Mutating a minibinder against a DUF1318 domain-containing protein

The target was a DUF1318 domain-containing protein from a hydrothermal vent metagenome.

Target sequence: MKAYKLLQPLIFTIFLMFTSLNVQAMTLTEAKEQLATYKVQGKVGEKVNGFLTVIQDRKATRNLVKLINQERLKHYQKIALHNQLTLQEVEDLAGKKVAEKAKKGHYIQQNGQWVKK

Starting binder sequence: QSEEEREAEAIASRIITALQLIAIEDDDDDDEMVEELAQEVIDNVSDGVVRIILRELQAALANSGSQSASFIAFLQRFIRLLERYLRSQ

Backbone model:
Amino acid sequence: MKAYKLLQPLIFTIFLMFTSLNVQAMTLTEAKEQLATYKVQGKVGEKVNGFLTVIQDRKATRNLVKLINQERLKHYQKIALHNQLTLQEVEDLAGKKVAEKAKKGHYIQQNGQWVKK
Amino acid sequence: QSEEEREAEAIASRIITALQLIAIEDDDDDDEMVEELAQEVIDNVSDGVVRIILRELQAALANSGSQSASFIAFLQRFIRLLERYLRSQ
């Protein structure tokens, strides 16, 4: 077998491993920087429980929602502990505050429906 | 503990929770939210209750060393708004 023919399968395997190892999910910092843009573009919406949901289902959007919701949950748990509230009480309050902070073009949940503010 | 003290303590706890939630993802409009929250409190409780709330918030500020800079700034603003209101009464 010619050396170049044997090297092509190996190079392709190494490239797949390298691209797989070097494919980085969106960072939390990147997610925070892009959140306002994703809200204006209608890619994500604000639920009544203080968490984001995916509206336009793309891998990047799912990654952003996961990162932001994990960070929000961490803050809600800390707030609940500090103020001797249940996590659900804090999440419900967070949903109200996030809806109040929502800007024009953002999707929020009202009466079980998505509404563009 | 009096009824006013219980009411003020519960309201102060809600104020702190609200300011912590605002501080998570703060932006340029959050000062207006803090001002609206203070006005809502002023409009719905007696001046006696407001004085107790103010003392509770001043104590929370003194013990806020582990809180974010945004939360501390919002709490300081809230305290100044109550102080201004009480001076005007």
């Amino acid at each position: 077998m010619k050396a170049y023919k044997l090297l092509q399968p190996l190079i392709f395997t190494i490239f797949l491993m390298f691209t797989s190892l070097n494919v980085q999910a969106m960072t939390l910092t990147e997610a925070k920087e892009q959140l306002a843009t994703y809200k204006v573009q209608g890619k994500v919406g604000e639920k009544v429980n203080g968490f984001l949901t995916v509206i336009q289902d793309r891998k990047a959007t799912r990654n952003l929602v996961k990162l932001i919701n994990q960070e929000r949950l961490k803050h809600y748990q800390k707030i609940a502990l500090h103020n001797q509230l249940t996590l659900q009480e804090v999440e419900d309050l967070a949903g109200k505050k996030v809806a109040e902070k929502a800007k024009k073009g953002h999707y929020i949940q009202q009466n079980g429906q998505w509404v563009k503010k | 503990q009096s009824e006013e003290e219980r009411e003020a303590e519960a309201i102060a706890s809600r104020i702190i929770t609200a300011l912590q939630l605002i501080a998570i993802e703060d932006d340029d409009d959050d000062d207006e939210m803090v001002e609206e929250l203070a006005q809502e409190v002023i409009d719905n409780v007696s001046d006696g209750v407001v004085r107790i709330i103010l003392r509770e918030l001043q104590a929370a500020l003194a013990n806020s060393g582990s809180q974010s800079a945004s939360f501390i700034a919002f709490l300081q603003r809230f305290i100044r708004l109550l102080e201004r209101y009480l001076r005007s009464q």

All structures and binding outcomes here came from a prediction model, and none was measured.

1. Mutating Asp26 to Tyr, in the loop after the binder's first helix, made predicted affinity fall sharply. The aspartate had only grazed target Lys101, and the mutant could not be placed reliably, so the contacts did not explain the loss. Possibly the loop's negative charge mattered near the target's lysines. The starting design was kept.

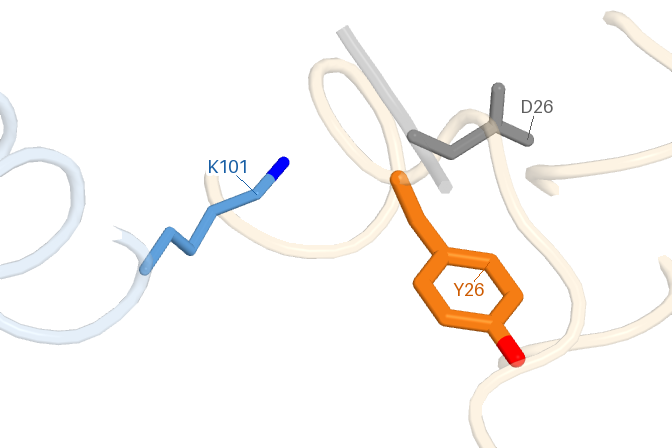
Asp26 to Tyr, overlaid on the earlier pose near target Lys101, with the old side chain gray, the new one orange and the target residue blue. Only one of the repeated predictions is pictured each time, with dashes for its possible hydrogen bonds; the text goes by what most predictions agree on, which may be fewer bonds.

2. A mutant combining Thr17 to Gln and Ala18 to Lys in helix 1 with Asp30 to Lys in helix 2 badly underperformed the starting design in silico. Thr17 had hydrogen-bonded to target Asn83, Ala18 had sat beside target Lys97, and Asp30 had formed a salt bridge with target Lys101. No dependable pose emerged, but placing lysines beside lysines plausibly caused repulsion.

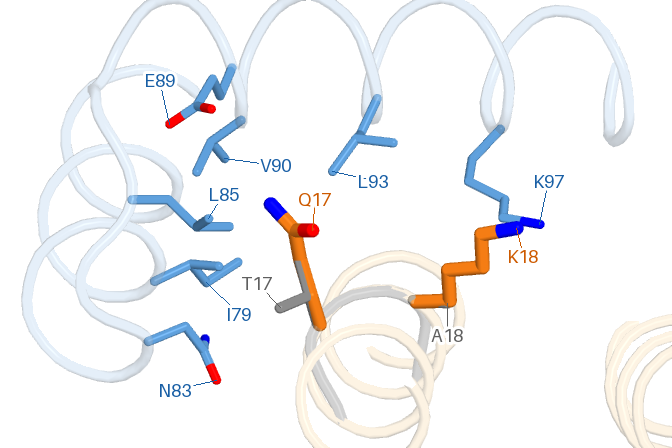
Thr17 to Gln and Ala18 to Lys, overlaid on the earlier pose with target Asn83, Leu85 and Lys97.

3. Computed binding also went far down with Thr17 to Asn, Ile24 to Leu and Asp26 to Tyr. Ile24, at the end of the binder's helix 1, had rested against target His75, Tyr76 and Ile79, while the mutant's placement was uncertain. Since the tyrosine mutation had been very damaging alone, little could be inferred about the other two.

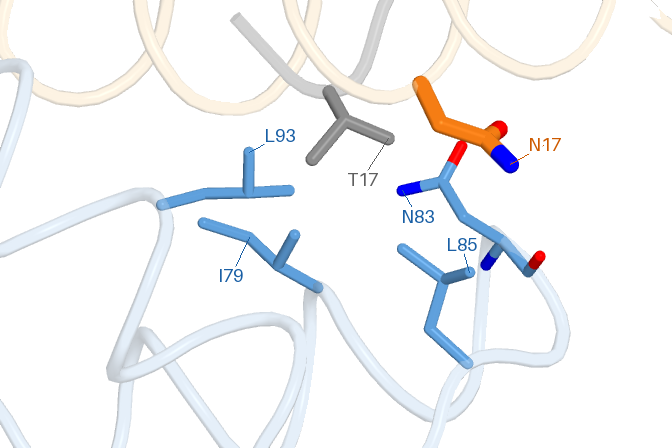
Thr17 to Asn, overlaid on the earlier pose with target Ile79, Asn83, Leu85 and Leu93.

4. Gln20 to Val, Leu21 to Val and Glu25 to Lys were together predicted to destabilize the complex severely. Binder Gln20 had hydrogen-bonded to target His82 and Asn83, Leu21 had nestled among target Tyr76, Ile79, Leu93, Ala94 and Lys97, and Glu25 had paired with target Arg72. The model gave no trustworthy arrangement, but valine is shorter than leucine and offers no side-chain hydrogen bonds, and lysine would likely repel the arginine.

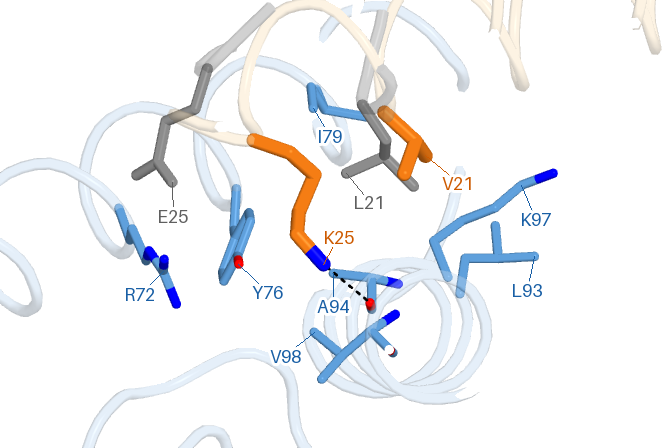
Leu21 to Val and Glu25 to Lys, with target Arg72, Tyr76, Ile79 and Leu93.

5. With Ile16 to Val, Thr17 to Val and Arg77 to His, predicted affinity rose, and this became the best design so far. Binder position 17 traded its hydrogen bond to target Asn83 for packing against Asn83 and Leu85, although binder Gln20 lost its bond to target His82 and binder Ile24 eased off target Ile79. Valine resembles threonine with a methyl replacing the hydroxyl, which may have suited this partly nonpolar spot. Val16 stayed marginal and His77, in helix 4, made no lasting contact, but no mutation was tested alone.

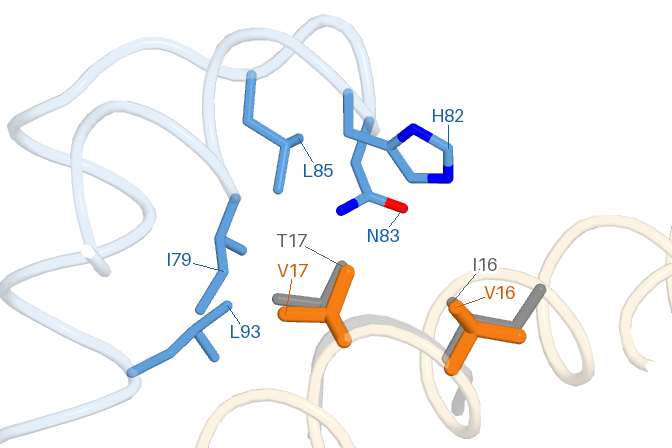
Thr17 to Val and Ile16 to Val, with target His82, Asn83 and Leu85.

6. Ser66 to Gly left computed binding about level with the best design so far. Neither residue engaged the target consistently from this binder loop, so there was presumably little to lose by removing the side chain. The mutation was not carried forward.

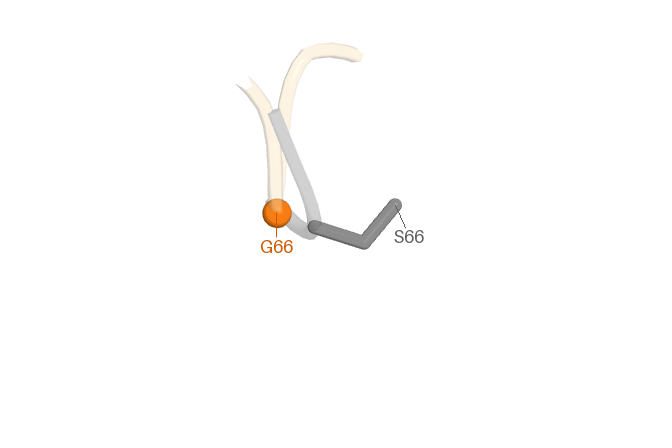
Ser66 to Gly, with no target residue near enough to draw.

7. The single mutation Ala18 to Gln, in helix 1, outperformed the best design so far in silico. Alanine had made no stable contact, whereas the longer glutamine hydrogen-bonded to target Lys97. Binder Ile22 also gained a backbone hydrogen bond to target Lys101, and binder Met33 settled against target Glu100. A neutral amide can accept a hydrogen bond from lysine, which probably helped seat the helix. This mutant became the best design so far.

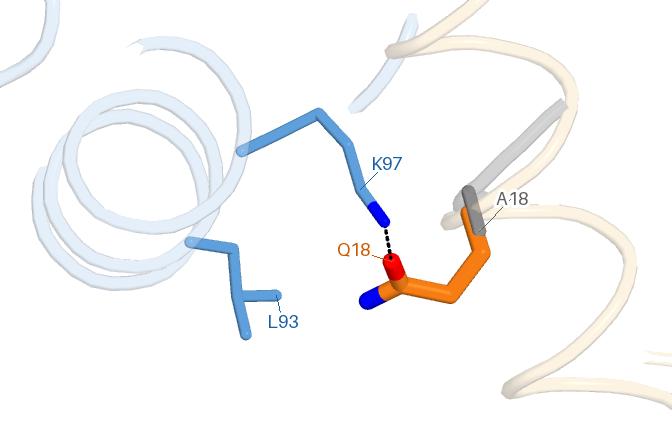
Ala18 to Gln, with target Leu93 and Lys97.

8. Ser13 to Gln, Ile22 to Asp and Asp27 to Trp lowered predicted affinity. Gln13 reached the backbone of target Asn83, Asp22 formed a salt bridge with target Lys97, and Trp27 leaned on target Val98. However, the binder's Asp27 bridge to target Lys103 disappeared, as did the backbone hydrogen bonds to target Lys101, and binder Glu25 left target Arg72 for Lys32. The new contacts apparently did not repay the rearrangement of the loop.

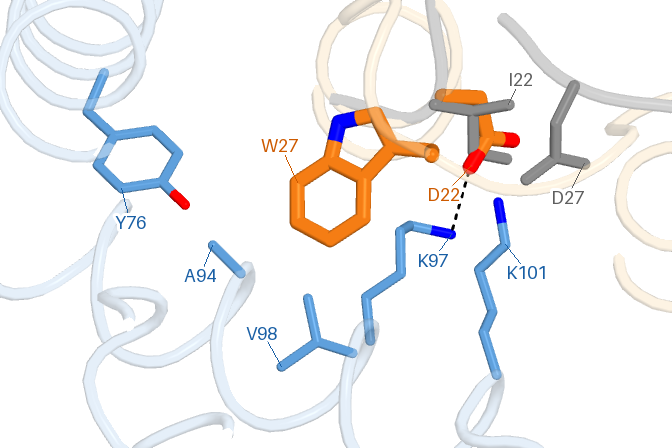
Asp27 to Trp and Ile22 to Asp near target Lys97, Val98 and Lys101, with the old binder overlaid on the new pose.

9. Changing Asn44 to Glu in helix 2 made no appreciable difference to computed binding. This binder position had no persistent target contact before or after, suggesting that extra negative charge did little without a partner. Asn44 was retained.

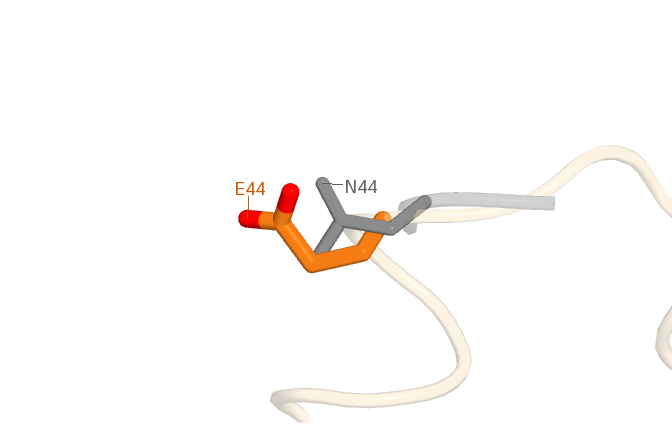
Asn44 to Glu, with no target residue within drawing distance.

10. Predicted affinity fell steeply for Val17 to Tyr, Ile24 to Val and Glu25 to Val. Tyr17 still lay against target Asn83, but the smaller Val24 touched target Arg72 and His75 while giving up Tyr76 and Ile79. Val25 found nonpolar contacts with target Tyr76 and Val98 in place of the Arg72 salt bridge. Binder Gln20 and Asp27 also lost their links to target Asn83 and Lys103, so the added packing seemed a poor exchange for the polar network.

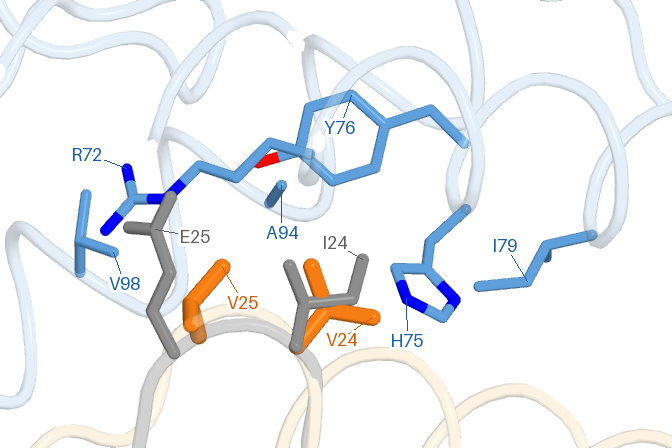
Glu25 to Val and Ile24 to Val near target Arg72, His75, Tyr76 and Val98, with the old binder overlaid on the new pose.

11. Met33 to Ile, in helix 2, performed about the same in silico as the best design so far. The flexible methionine had stretched across target Lys97, Glu100 and Lys101, while the branched isoleucine reached only Lys101. That extra packing therefore appeared dispensable, though the methionine stayed in the design.

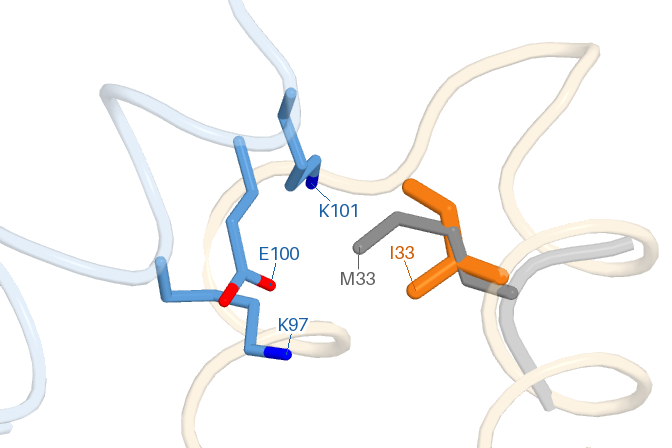
Met33 to Ile, with target Lys97, Glu100 and Lys101.

12. The mutant carrying Glu25 to Tyr, Asp30 to Pro and Met33 to His was predicted to destabilize the complex greatly. Tyr25 lay against target Arg72 and Val98 and hydrogen-bonded to target Tyr76, but could not replace the glutamate's charge. Pro30 gave up the salt bridge to target Lys101, and His33 touched only that lysine. Binder Asp27 and Asp29 also parted from target Lys103. Lost charge pairing was a likely cause, perhaps compounded by proline constraining the start of helix 2.

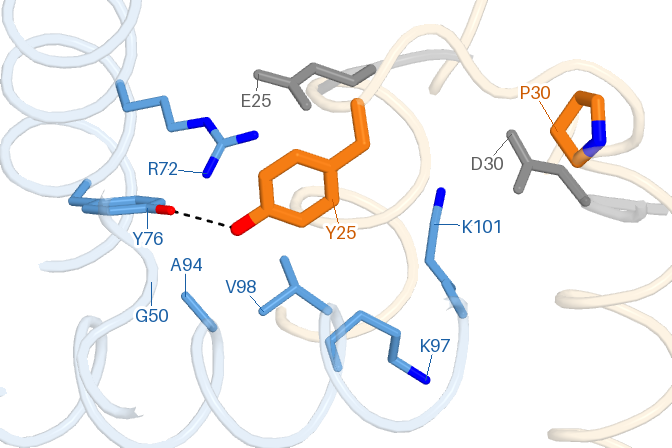
Glu25 to Tyr and Asp30 to Pro, with target Arg72, Tyr76, Val98 and Lys101.

13. Gln20 to Arg, Leu21 to Phe and Met33 to His sent computed binding far down. The model could not settle on a binding mode, leaving any explanation tentative. A rigid aromatic ring may have fitted poorly where leucine had sat between target Tyr76, Ile79 and Leu93. Arginine also replaced the amide that had bonded to target Asn83, bringing positive charge toward an already basic surface.

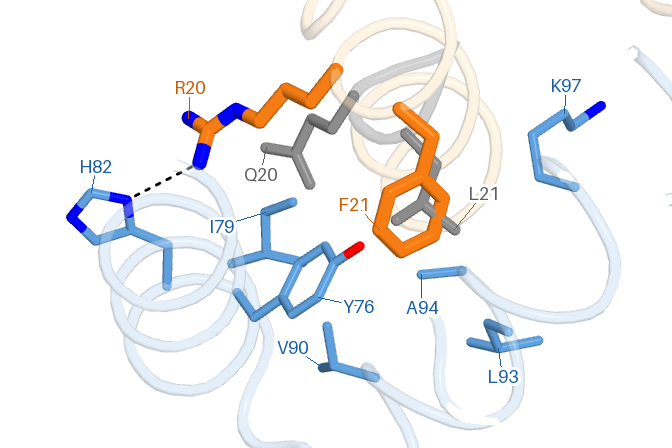
Leu21 to Phe and Gln20 to Arg, with target Tyr76, Ile79, His82 and Leu93.

14. Combining Gln20 to Val, Glu25 to His and Asp30 to Ala produced a large fall in predicted affinity. Val20 kept contact with target Ile79 but not the Asn83 hydrogen bond. His25 bonded to target Tyr76, yet the salt bridges from binder positions 25 and 30 to target Arg72 and Lys101 were gone. The binder moved, finding new charge pairs but losing Gln18's bond to target Lys97 and bringing its Asp27 close to the like-charged target Glu46. The original polar residues had probably helped hold it in register.

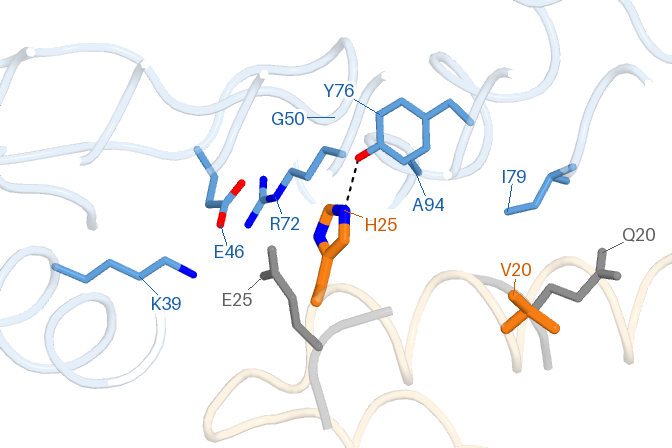
Glu25 to His and Gln20 to Val, with target Arg72, Tyr76 and Ile79.

15. A mutant with Gln18 to Ala, Asp29 to Gly and Asp47 to Val underperformed in silico. Restoring alanine removed the hydrogen bond to target Lys97, and glycine removed a salt bridge to target Lys103. Binder position 47, in helix 3, stayed out of the interface. The result agreed with the earlier benefit of Gln18, although the loss could not be divided among the mutations.

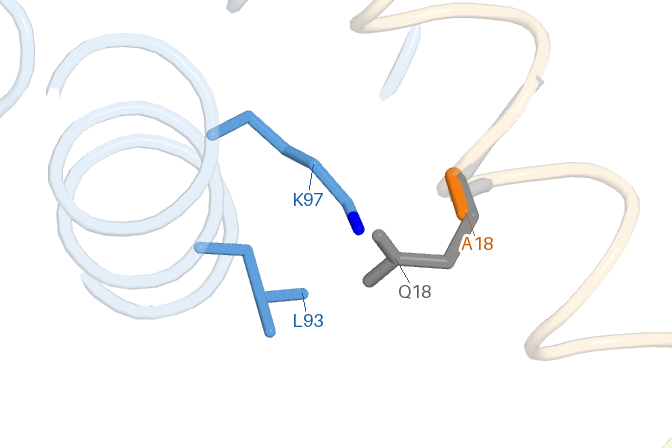
Gln18 to Ala, with target Leu93 and Lys97.

16. Computed binding dropped heavily with Gln20 to Leu, Leu21 to Ile and Ile24 to Tyr, all in helix 1. Leu20 could not hydrogen-bond to target Asn83. Ile21 held on to target Leu93, Ala94 and Lys97, and Tyr24 to target His75, but neither reached target Tyr76 or Ile79. This patch seemed to require particular side-chain shapes as well as hydrophobicity.

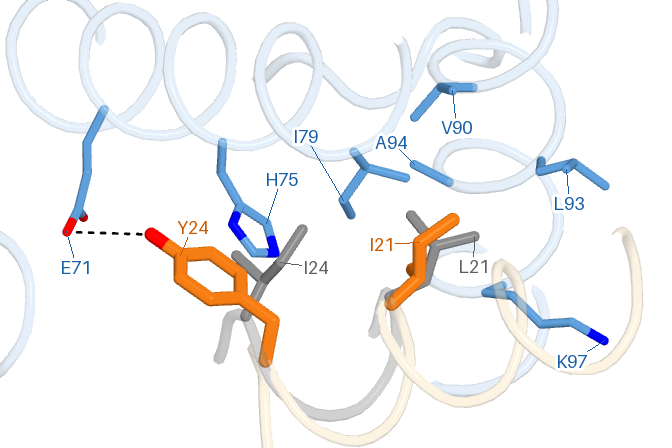
Leu21 to Ile and Ile24 to Tyr, with target His75, Ile79, Leu93 and Ala94.

17. Glu3 to Pro, Gln18 to Pro and Asp29 to Gly were predicted to destabilize the complex markedly. Binder position 3 had no regular target partner, while Pro18 and Gly29 forfeited the bonds to target Lys97 and Lys103. Binder Ile22 also lost its hold on target Lys97 and Lys101. Proline lacks the backbone NH that a helix needs, so distortion of helix 1 might explain why this mutant fared worse than the one with Ala18 and Gly29.

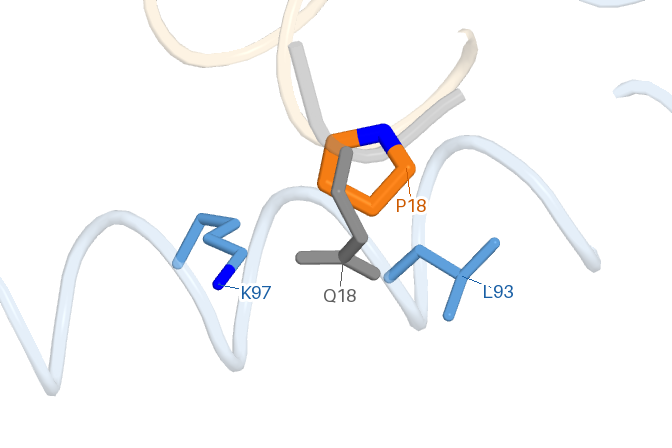
Gln18 to Pro, with target Leu93 and Lys97.

18. With Val16 to Gln, Leu21 to Trp and Gln67 to Asn, predicted affinity fell far below that of the best design so far. Gln16 met target His82, and the loop residue Asn67 only brushed target Lys78. Trp21 reached target Val90 but lost Tyr76, and the binder shifted, breaking the hydrogen bonds from its Gln18 and Gln20 to target Lys97 and Asn83. The bulky indole may have pushed helix 1 out of position.

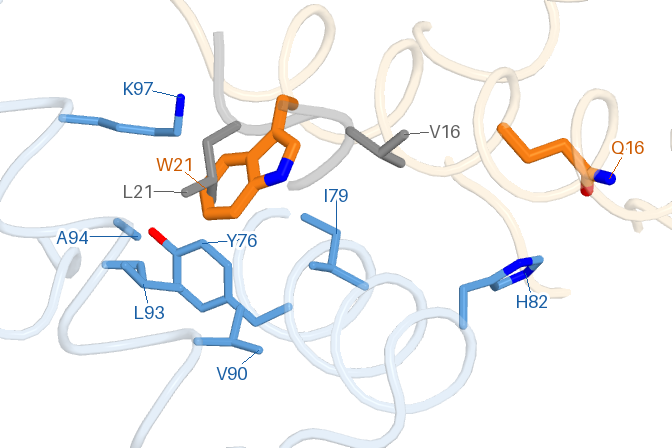
Leu21 to Trp and Val16 to Gln, with target Tyr76, His82, Val90 and Lys97.

The best design overall was mutant 7, which carried Ile16 to Val, Thr17 to Val, Ala18 to Gln and Arg77 to His. It far outperformed the starting design in silico, and its interface was modelled with confidence.

Final binder sequence: QSEEEREAEAIASRIVVQLQLIAIEDDDDDDEMVEELAQEVIDNVSDGVVRIILRELQAALANSGSQSASFIAFLQHFIRLLERYLRSQ

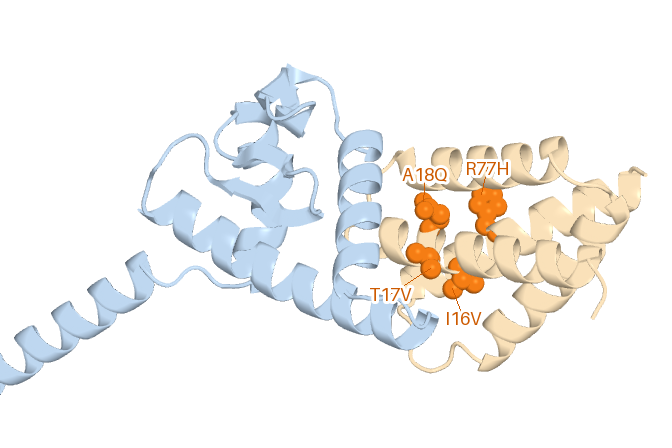
The whole final complex, with the target pale blue, the binder pale orange and the side chains that differ from the start as orange spheres.

The predictions favored a binder helix with medium-sized aliphatic residues at the center of the interface: Leu21 against target Tyr76, Ile79, Leu93, Ala94 and Lys97, and Ile24 against target His75, Tyr76 and Ile79. Around these, they favored neutral amides, with binder Gln18 bonding to target Lys97 and binder Gln20 to target Asn83. Gln18 was the only gain isolated by a single mutation. A small nonpolar residue at binder position 17 belonged to the other improving set, and binder Ile22 supplied packing on target Lys97 and a backbone hydrogen bond to target Lys101.

Beyond helix 1, the predictions favored an acidic stretch, with binder Glu25 facing target Arg72, binder Asp27 and Asp29 facing target Lys103, and binder Asp30 facing target Lys101. Binder Asp26 was also much preferred to tyrosine despite its slight contact. The mutations tried alone at binder positions 33, 44 and 66 changed little.

The predictions disfavored removing or reversing those negative charges, replacing Leu21 with aromatic or beta-branched residues, giving up the Gln20 amide, and putting proline in the contact helices. Most of these warnings came from combined mutations, so they apply more firmly to the overall pattern than to any one substitution.